Fitting an antibody to cardiac myosin-binding protein C

A surface that mixes charged and oily side chains poses a double problem: a binder must cover the nonpolar groups while replacing the water it strips from the charges. The site considered here, on an Ig-like C2-type domain of human cardiac myosin-binding protein C, is such a surface. All structures and binding effects below come from computation, not from measurement.

Target sequence: PIGLFVMRPQDGEVTVGGSITFSARVAGASLLKPPVVKWFKGKWVDLSSKVGQHLQLHDSYDRASKVYLFELHITDAQPAFTGSYRCEVSTKDKFDCSNFNLTV

Starting antibody Fv: VH: EVQLVESGGGLVQPGGSLRLSCAASGFTLSLYYMNWVRQAPGKGLEWVGQINYLFGDTTTHYAESVKGRFTISRDDSKNSLYLQMNSLKTEDTAVYYCARETDYGEPGMDYWGQGTTVTVSS VL: DIVMTQTPLSLSVTPGQPASISCKSSQSLLYRYIDDYLNWVLQKPGQSPQRLIYEVSNRVSGVPDRFSGSGSGTDFTLKISRVEAEDVGVYYCMQDKGFKTFGQGTKLEIK

Numbering runs sequentially along each chain. Each variant is built on the running best and compared with it, beginning with this Fv.

Heavy-chain Y33L with light-chain F99L gives a large predicted loss. The tyrosine, in CDR-H1, grazes target K41 and G42, while the phenylalanine, in CDR-L3, rests against target W44. Leucine may be a poor stand-in for a flat ring, but the variant has no reliable bound structure to show this.

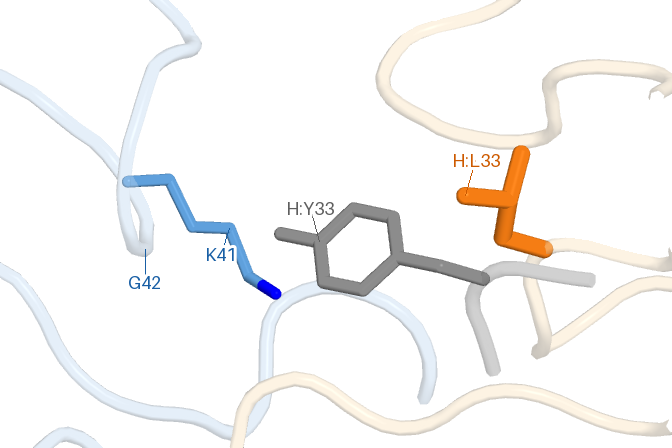
Heavy-chain Y33L near target K41 and G42, with the old side chain gray, the new one orange and target residues blue. Here and below, any dashes link polar atoms that lie close in one sampled model; the text goes by what most predictions agree on, which may be fewer bonds.

The variant with heavy-chain F55H and T59V is a much poorer predicted binder. In CDR-H2, F55 nestles among target L47, K50, L55, F81 and Y85, and T59 hydrogen-bonds to target K50. The new contacts are uncertain, but histidine is polar for so oily a pocket, and valine lacks threonine's hydroxyl.

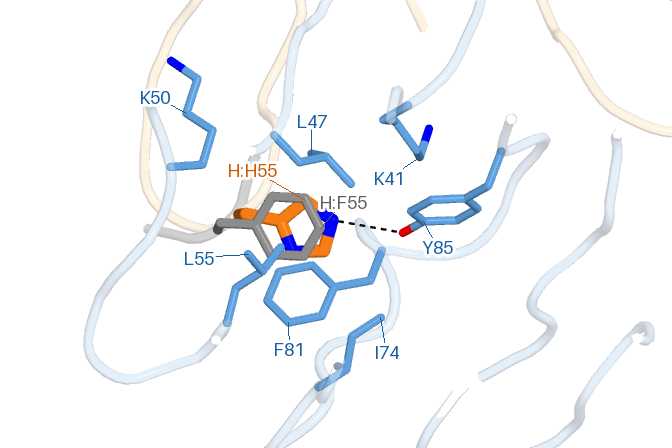
Heavy-chain F55H among target L47, K50, L55, F81 and Y85.

Combining heavy-chain F55D with light-chain K100Y is predicted to be very harmful. The CDR-L3 lysine only brushes target W44, so the likelier cause is the exchange of a well-packed ring for a carboxylate, which is costly to bury. No dependable model confirms this.

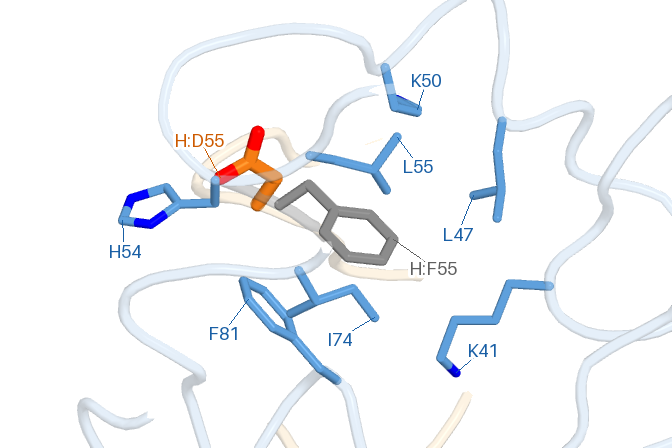
Heavy-chain F55D with target L47, K50, L55 and F81.

A large predicted loss follows from heavy-chain D103Y with light-chain D96E. These aspartates, in CDR-H3 and CDR-L3, form salt bridges with target K41 and K43, respectively, and the first also hydrogen-bonds to the backbone of target G42. Tyrosine removes one charge and glutamate may misplace the other, though the new geometry is unresolved.

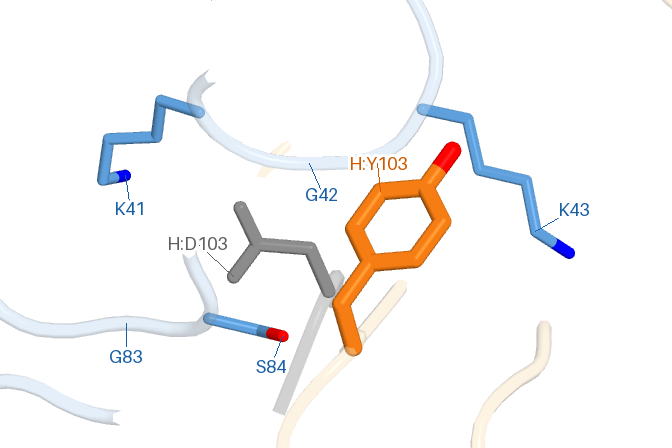
Heavy-chain D103Y beside target K41, G42 and K43.

With heavy-chain Q50Y and light-chain Y31H, the antibody is expected to be a far weaker binder. The CDR-H2 glutamine lies against target W44, and the CDR-L1 tyrosine hydrogen-bonds to target R86 and E88. Crowding at the first site and shortened reach at the second are both plausible, but the variant cannot be placed with confidence.

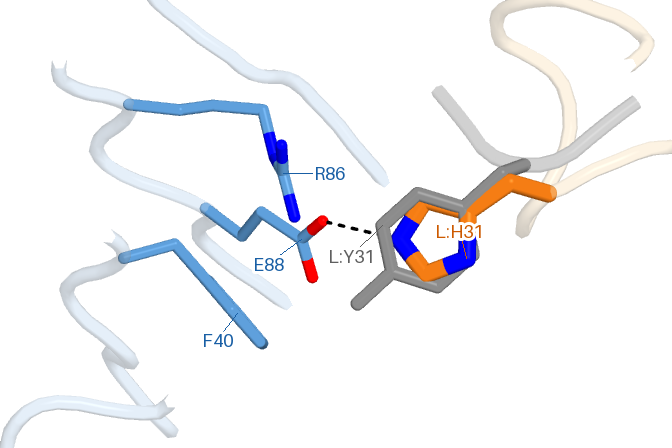
Light-chain Y31H near target F40, R86 and E88.

Light-chain Y33L and D96L together make a much poorer predicted binder. Y33, in CDR-L1, merely skims the target strand from F95 to C97, whereas the aspartate pairs with target K43. Leucine cannot offset that lysine's charge, a likely cost even without a trustworthy structure.

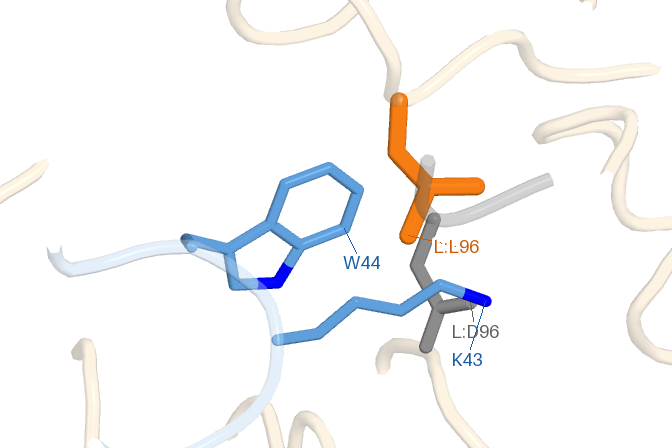
Light-chain D96L beside target K43 and W44.

Heavy-chain G56N with light-chain Y33R is predicted to be very harmful. The CDR-H2 glycine lightly touches target H54, and the tyrosine's contacts are equally marginal. These contacts do not explain the result, and the new ones are unknown.

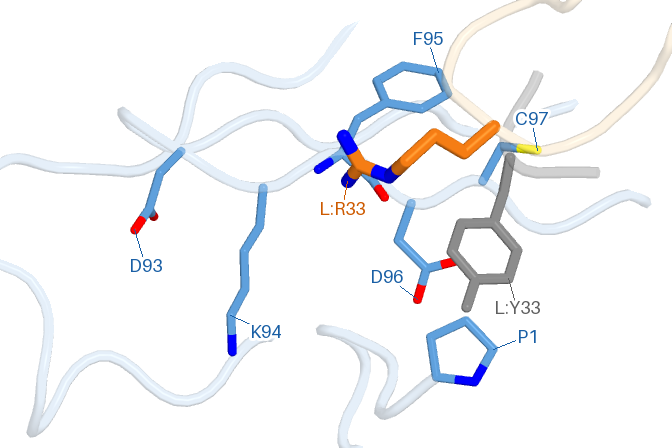
Light-chain Y33R, laid onto the running best's pose, near target F95, D96 and C97.

Pairing heavy-chain Q50Y with G56S brings a large predicted loss. No convincing complex emerges. Tyrosine may again crowd target W44, or the loop near target H54 may need glycine's small size and backbone freedom.

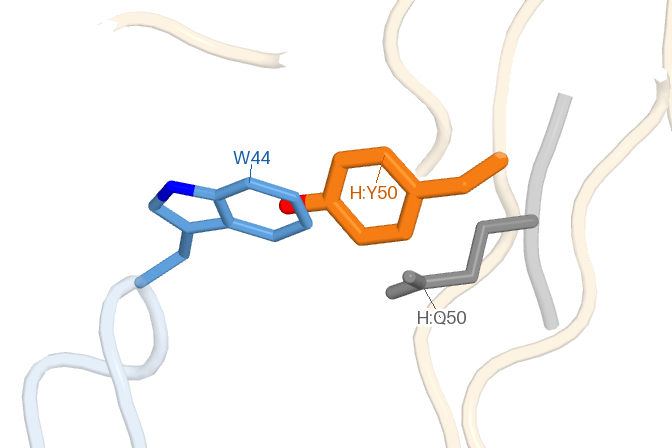
Heavy-chain Q50Y next to target W44.

The variant carrying heavy-chain F55N and light-chain D96R is expected to be a much weaker binder. Its arrangement is uncertain, but a small amide probably underfills the phenylalanine's pocket, and arginine would confront target K43 with a like charge where there was a salt bridge.

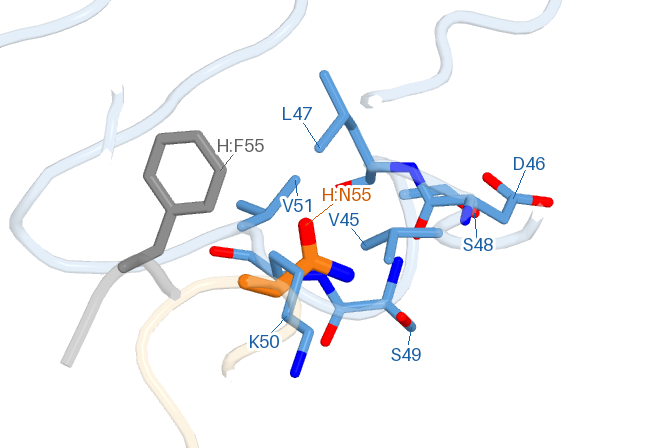
Heavy-chain F55N, overlaid on the running best's pose, near target L47, S49 and K50.

Heavy-chain F55Y with light-chain Y33R is a poorer predicted binder, though by less than the preceding variants. Keeping a ring may preserve some packing around target L55 and F81. Without a reliable structure, any cost of the added hydroxyl cannot be separated from that of the arginine.

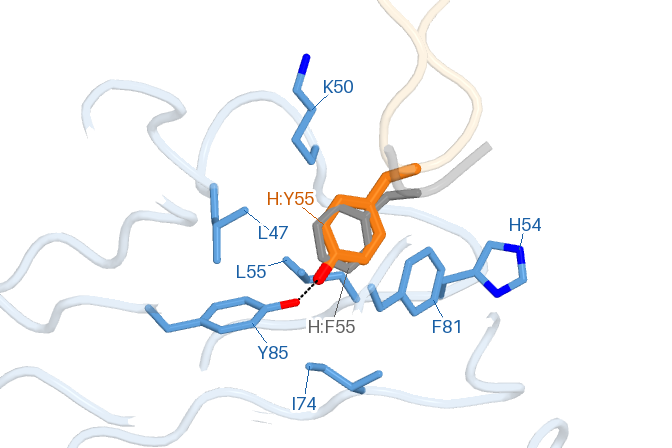
Heavy-chain F55Y among target L47, L55, I74, F81 and Y85.

Heavy-chain G56H and light-chain D35A are jointly predicted to be very harmful. The CDR-L1 aspartate has no persistent target contact, and the variant's own contacts are unresolved. Every replacement of heavy-chain G56 accompanies a large loss, which suggests, without isolating the cause, that a side chain fits badly there.

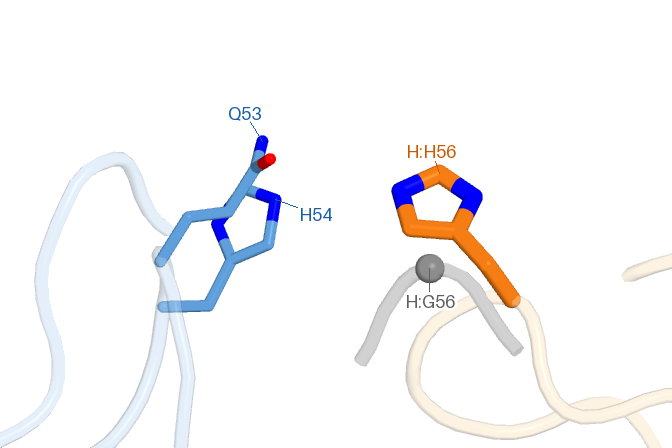
Heavy-chain G56H near target Q53 and H54.

Heavy-chain L31D with Y104A gives a large predicted gain, and this variant becomes the running best. In CDR-H1, aspartate lies against target P79 and A80, as leucine did. In CDR-H3, the tyrosine pressed on target G83 and N101, whereas alanine only grazes target T82 and G83. Light-chain I34 also gains contact with target F95. Removing the bulky ring may let the antibody settle more favorably, but neither substitution is tested alone.

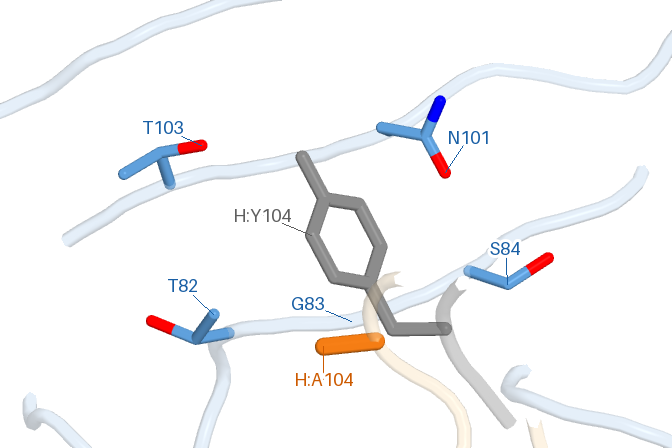
Heavy-chain Y104A near target T82, G83 and N101.

On this background, heavy-chain F55D with light-chain K97V produces a large predicted loss. The phenylalanine's contacts now include target H54 and I74, while the CDR-L3 lysine hydrogen-bonds to target W44 through its backbone. Valine could in principle keep that bond, so suspicion falls on the aspartate, although no firm model is available.

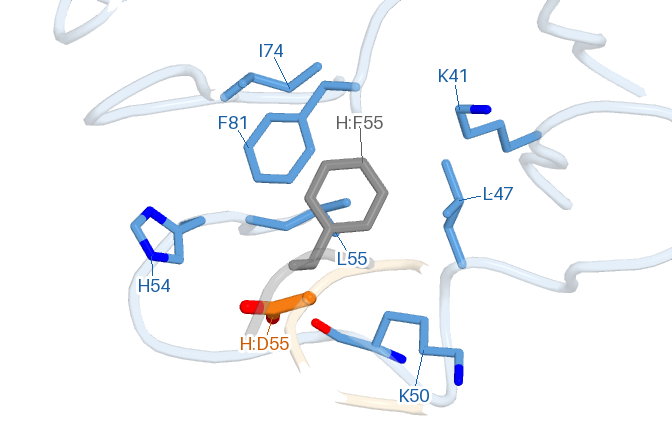
Heavy-chain F55D with target H54, L55, I74 and F81.

Heavy-chain N52Y with light-chain I34K is predicted to be helpful, and both pass into the running best. The CDR-H2 asparagine scarcely reached target K50, whereas tyrosine packs against target V45. In CDR-L1, lysine gives up isoleucine's contact with target F95, keeps target C97 and forms a salt bridge with target D96. Heavy-chain D103 also gains a backbone hydrogen bond to target S84. Either the added packing or the new polar pairings could be responsible.

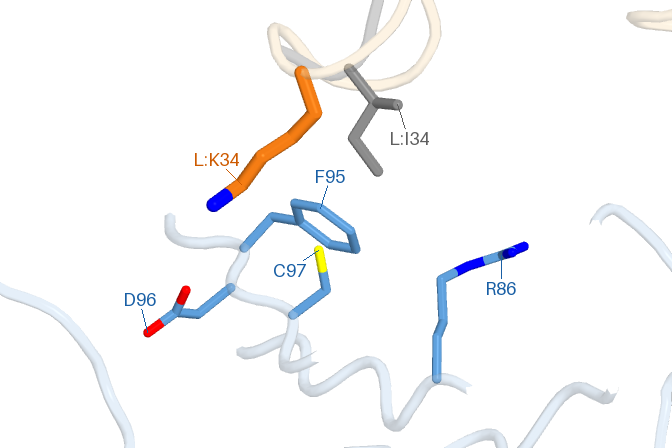
Light-chain I34K beside target F95, D96 and C97.

The variant with heavy-chain Y33D and F55D is a far poorer predicted binder. In the running best, Y33 hydrogen-bonds to target K41 and F55 fills its pocket. The new contacts cannot be assigned, but aspartate may be too short for the first role and too polar for the second.

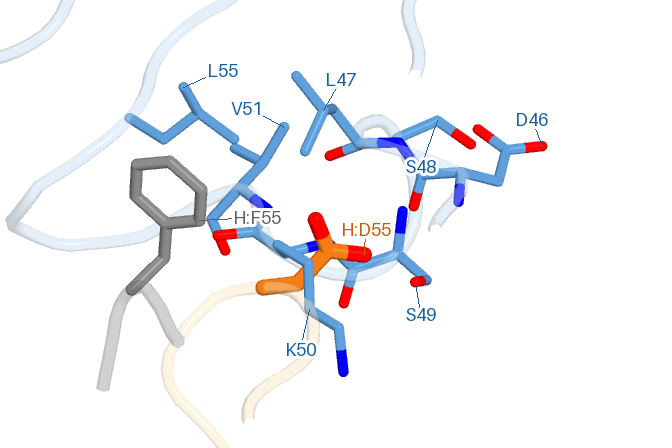
Heavy-chain F55D, superimposed on the running best's pose, near target L47, K50 and L55.

With heavy-chain D57Q and light-chain K34I, the antibody is expected to be a stronger binder, and it becomes the running best. In CDR-H2, glutamine loses aspartate's salt bridge to target K50 but still lies against that lysine and hydrogen-bonds to the backbone of target S49. The restored isoleucine keeps contact with target C97 and gives up the bridge to target D96. Elsewhere, heavy-chain Y53 gains packing with target Q78 and A80, light-chain Y33 hydrogen-bonds to target D96, and heavy-chain D103 loses its backbone bond to target S84 in this comparison. The surrendered salt bridges may have contributed little, as is common when charges are already well hydrated.

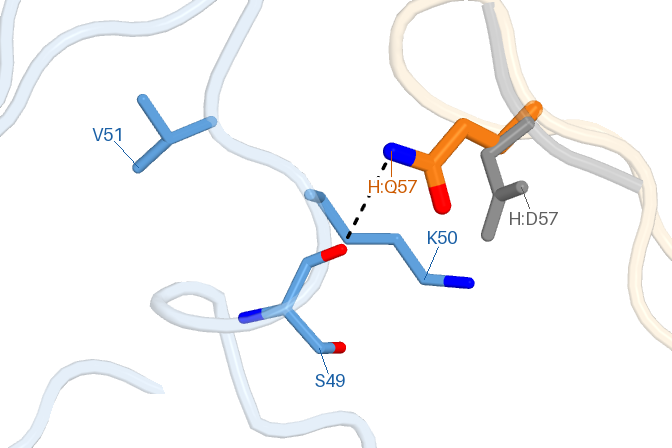
Heavy-chain D57Q beside target S49, K50 and V51.

Light-chain Y37F with K97Y is predicted to be harmless but no improvement, so the running best stands. In CDR-L1, phenylalanine covers target K43 and W44 as tyrosine did, suggesting that the hydroxyl is dispensable. Light-chain position 97 keeps its backbone bond to target W44, and new packing of light-chain Y33 on target C97 brings no evident net benefit.

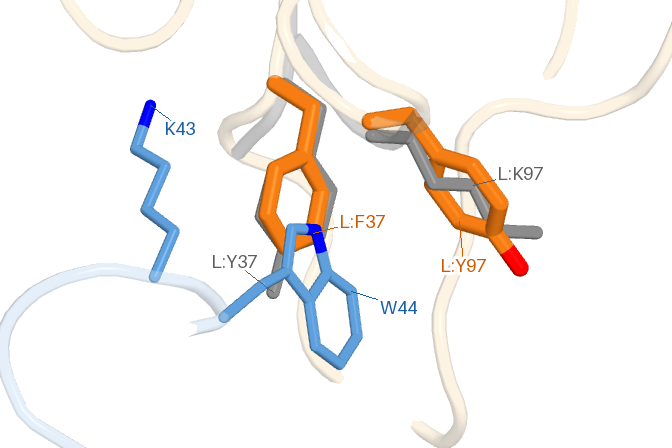
Light-chain Y37F and K97Y near target K43 and W44.

The best design overall, a far better predicted binder than the start, carries heavy-chain L31D, N52Y, D57Q and Y104A with the starting light chain. Its interface is modelled with confidence.

Final sequence: VH: EVQLVESGGGLVQPGGSLRLSCAASGFTLSDYYMNWVRQAPGKGLEWVGQIYYLFGQTTTHYAESVKGRFTISRDDSKNSLYLQMNSLKTEDTAVYYCARETDAGEPGMDYWGQGTTVTVSS VL: DIVMTQTPLSLSVTPGQPASISCKSSQSLLYRYIDDYLNWVLQKPGQSPQRLIYEVSNRVSGVPDRFSGSGSGTDFTLKISRVEAEDVGVYYCMQDKGFKTFGQGTKLEIK

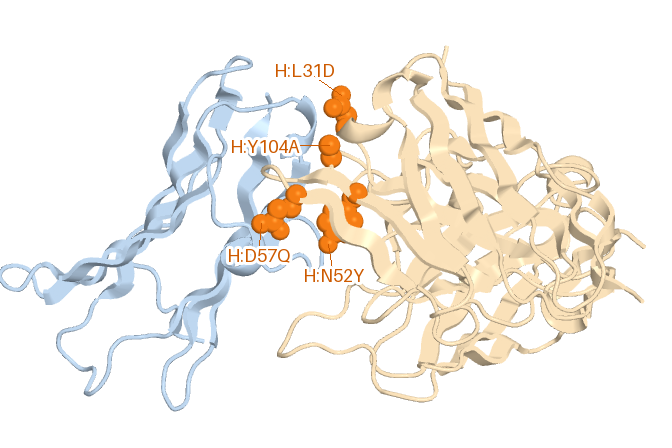
The final complex, with the target pale blue, the antibody pale orange and side chains that differ from the start as orange spheres.

For this target, the predictions favor a nonpolar anchor flanked by well-placed polar groups. Heavy-chain F55 fills the pocket lined by target L47, L55, I74, F81 and Y85, while heavy-chain D103 and light-chain D96 answer target K41 and K43. Hydroxyl-bearing heavy-chain Y33 and T59 and light-chain Y31 supply hydrogen bonds, and an aromatic ring at light-chain position 37 covers target K43 and W44. On the heavy chain, the favored combination has aspartate at 31, tyrosine at 52, glutamine at 57 and a small residue at 104. Since all substitutions come in pairs, these individual preferences are inferences. With that caution, the predictions argue against polar replacements for heavy-chain F55, a side chain at heavy-chain G56, a bulky ring at heavy-chain Q50, and changes to the aspartates facing target K41 and K43.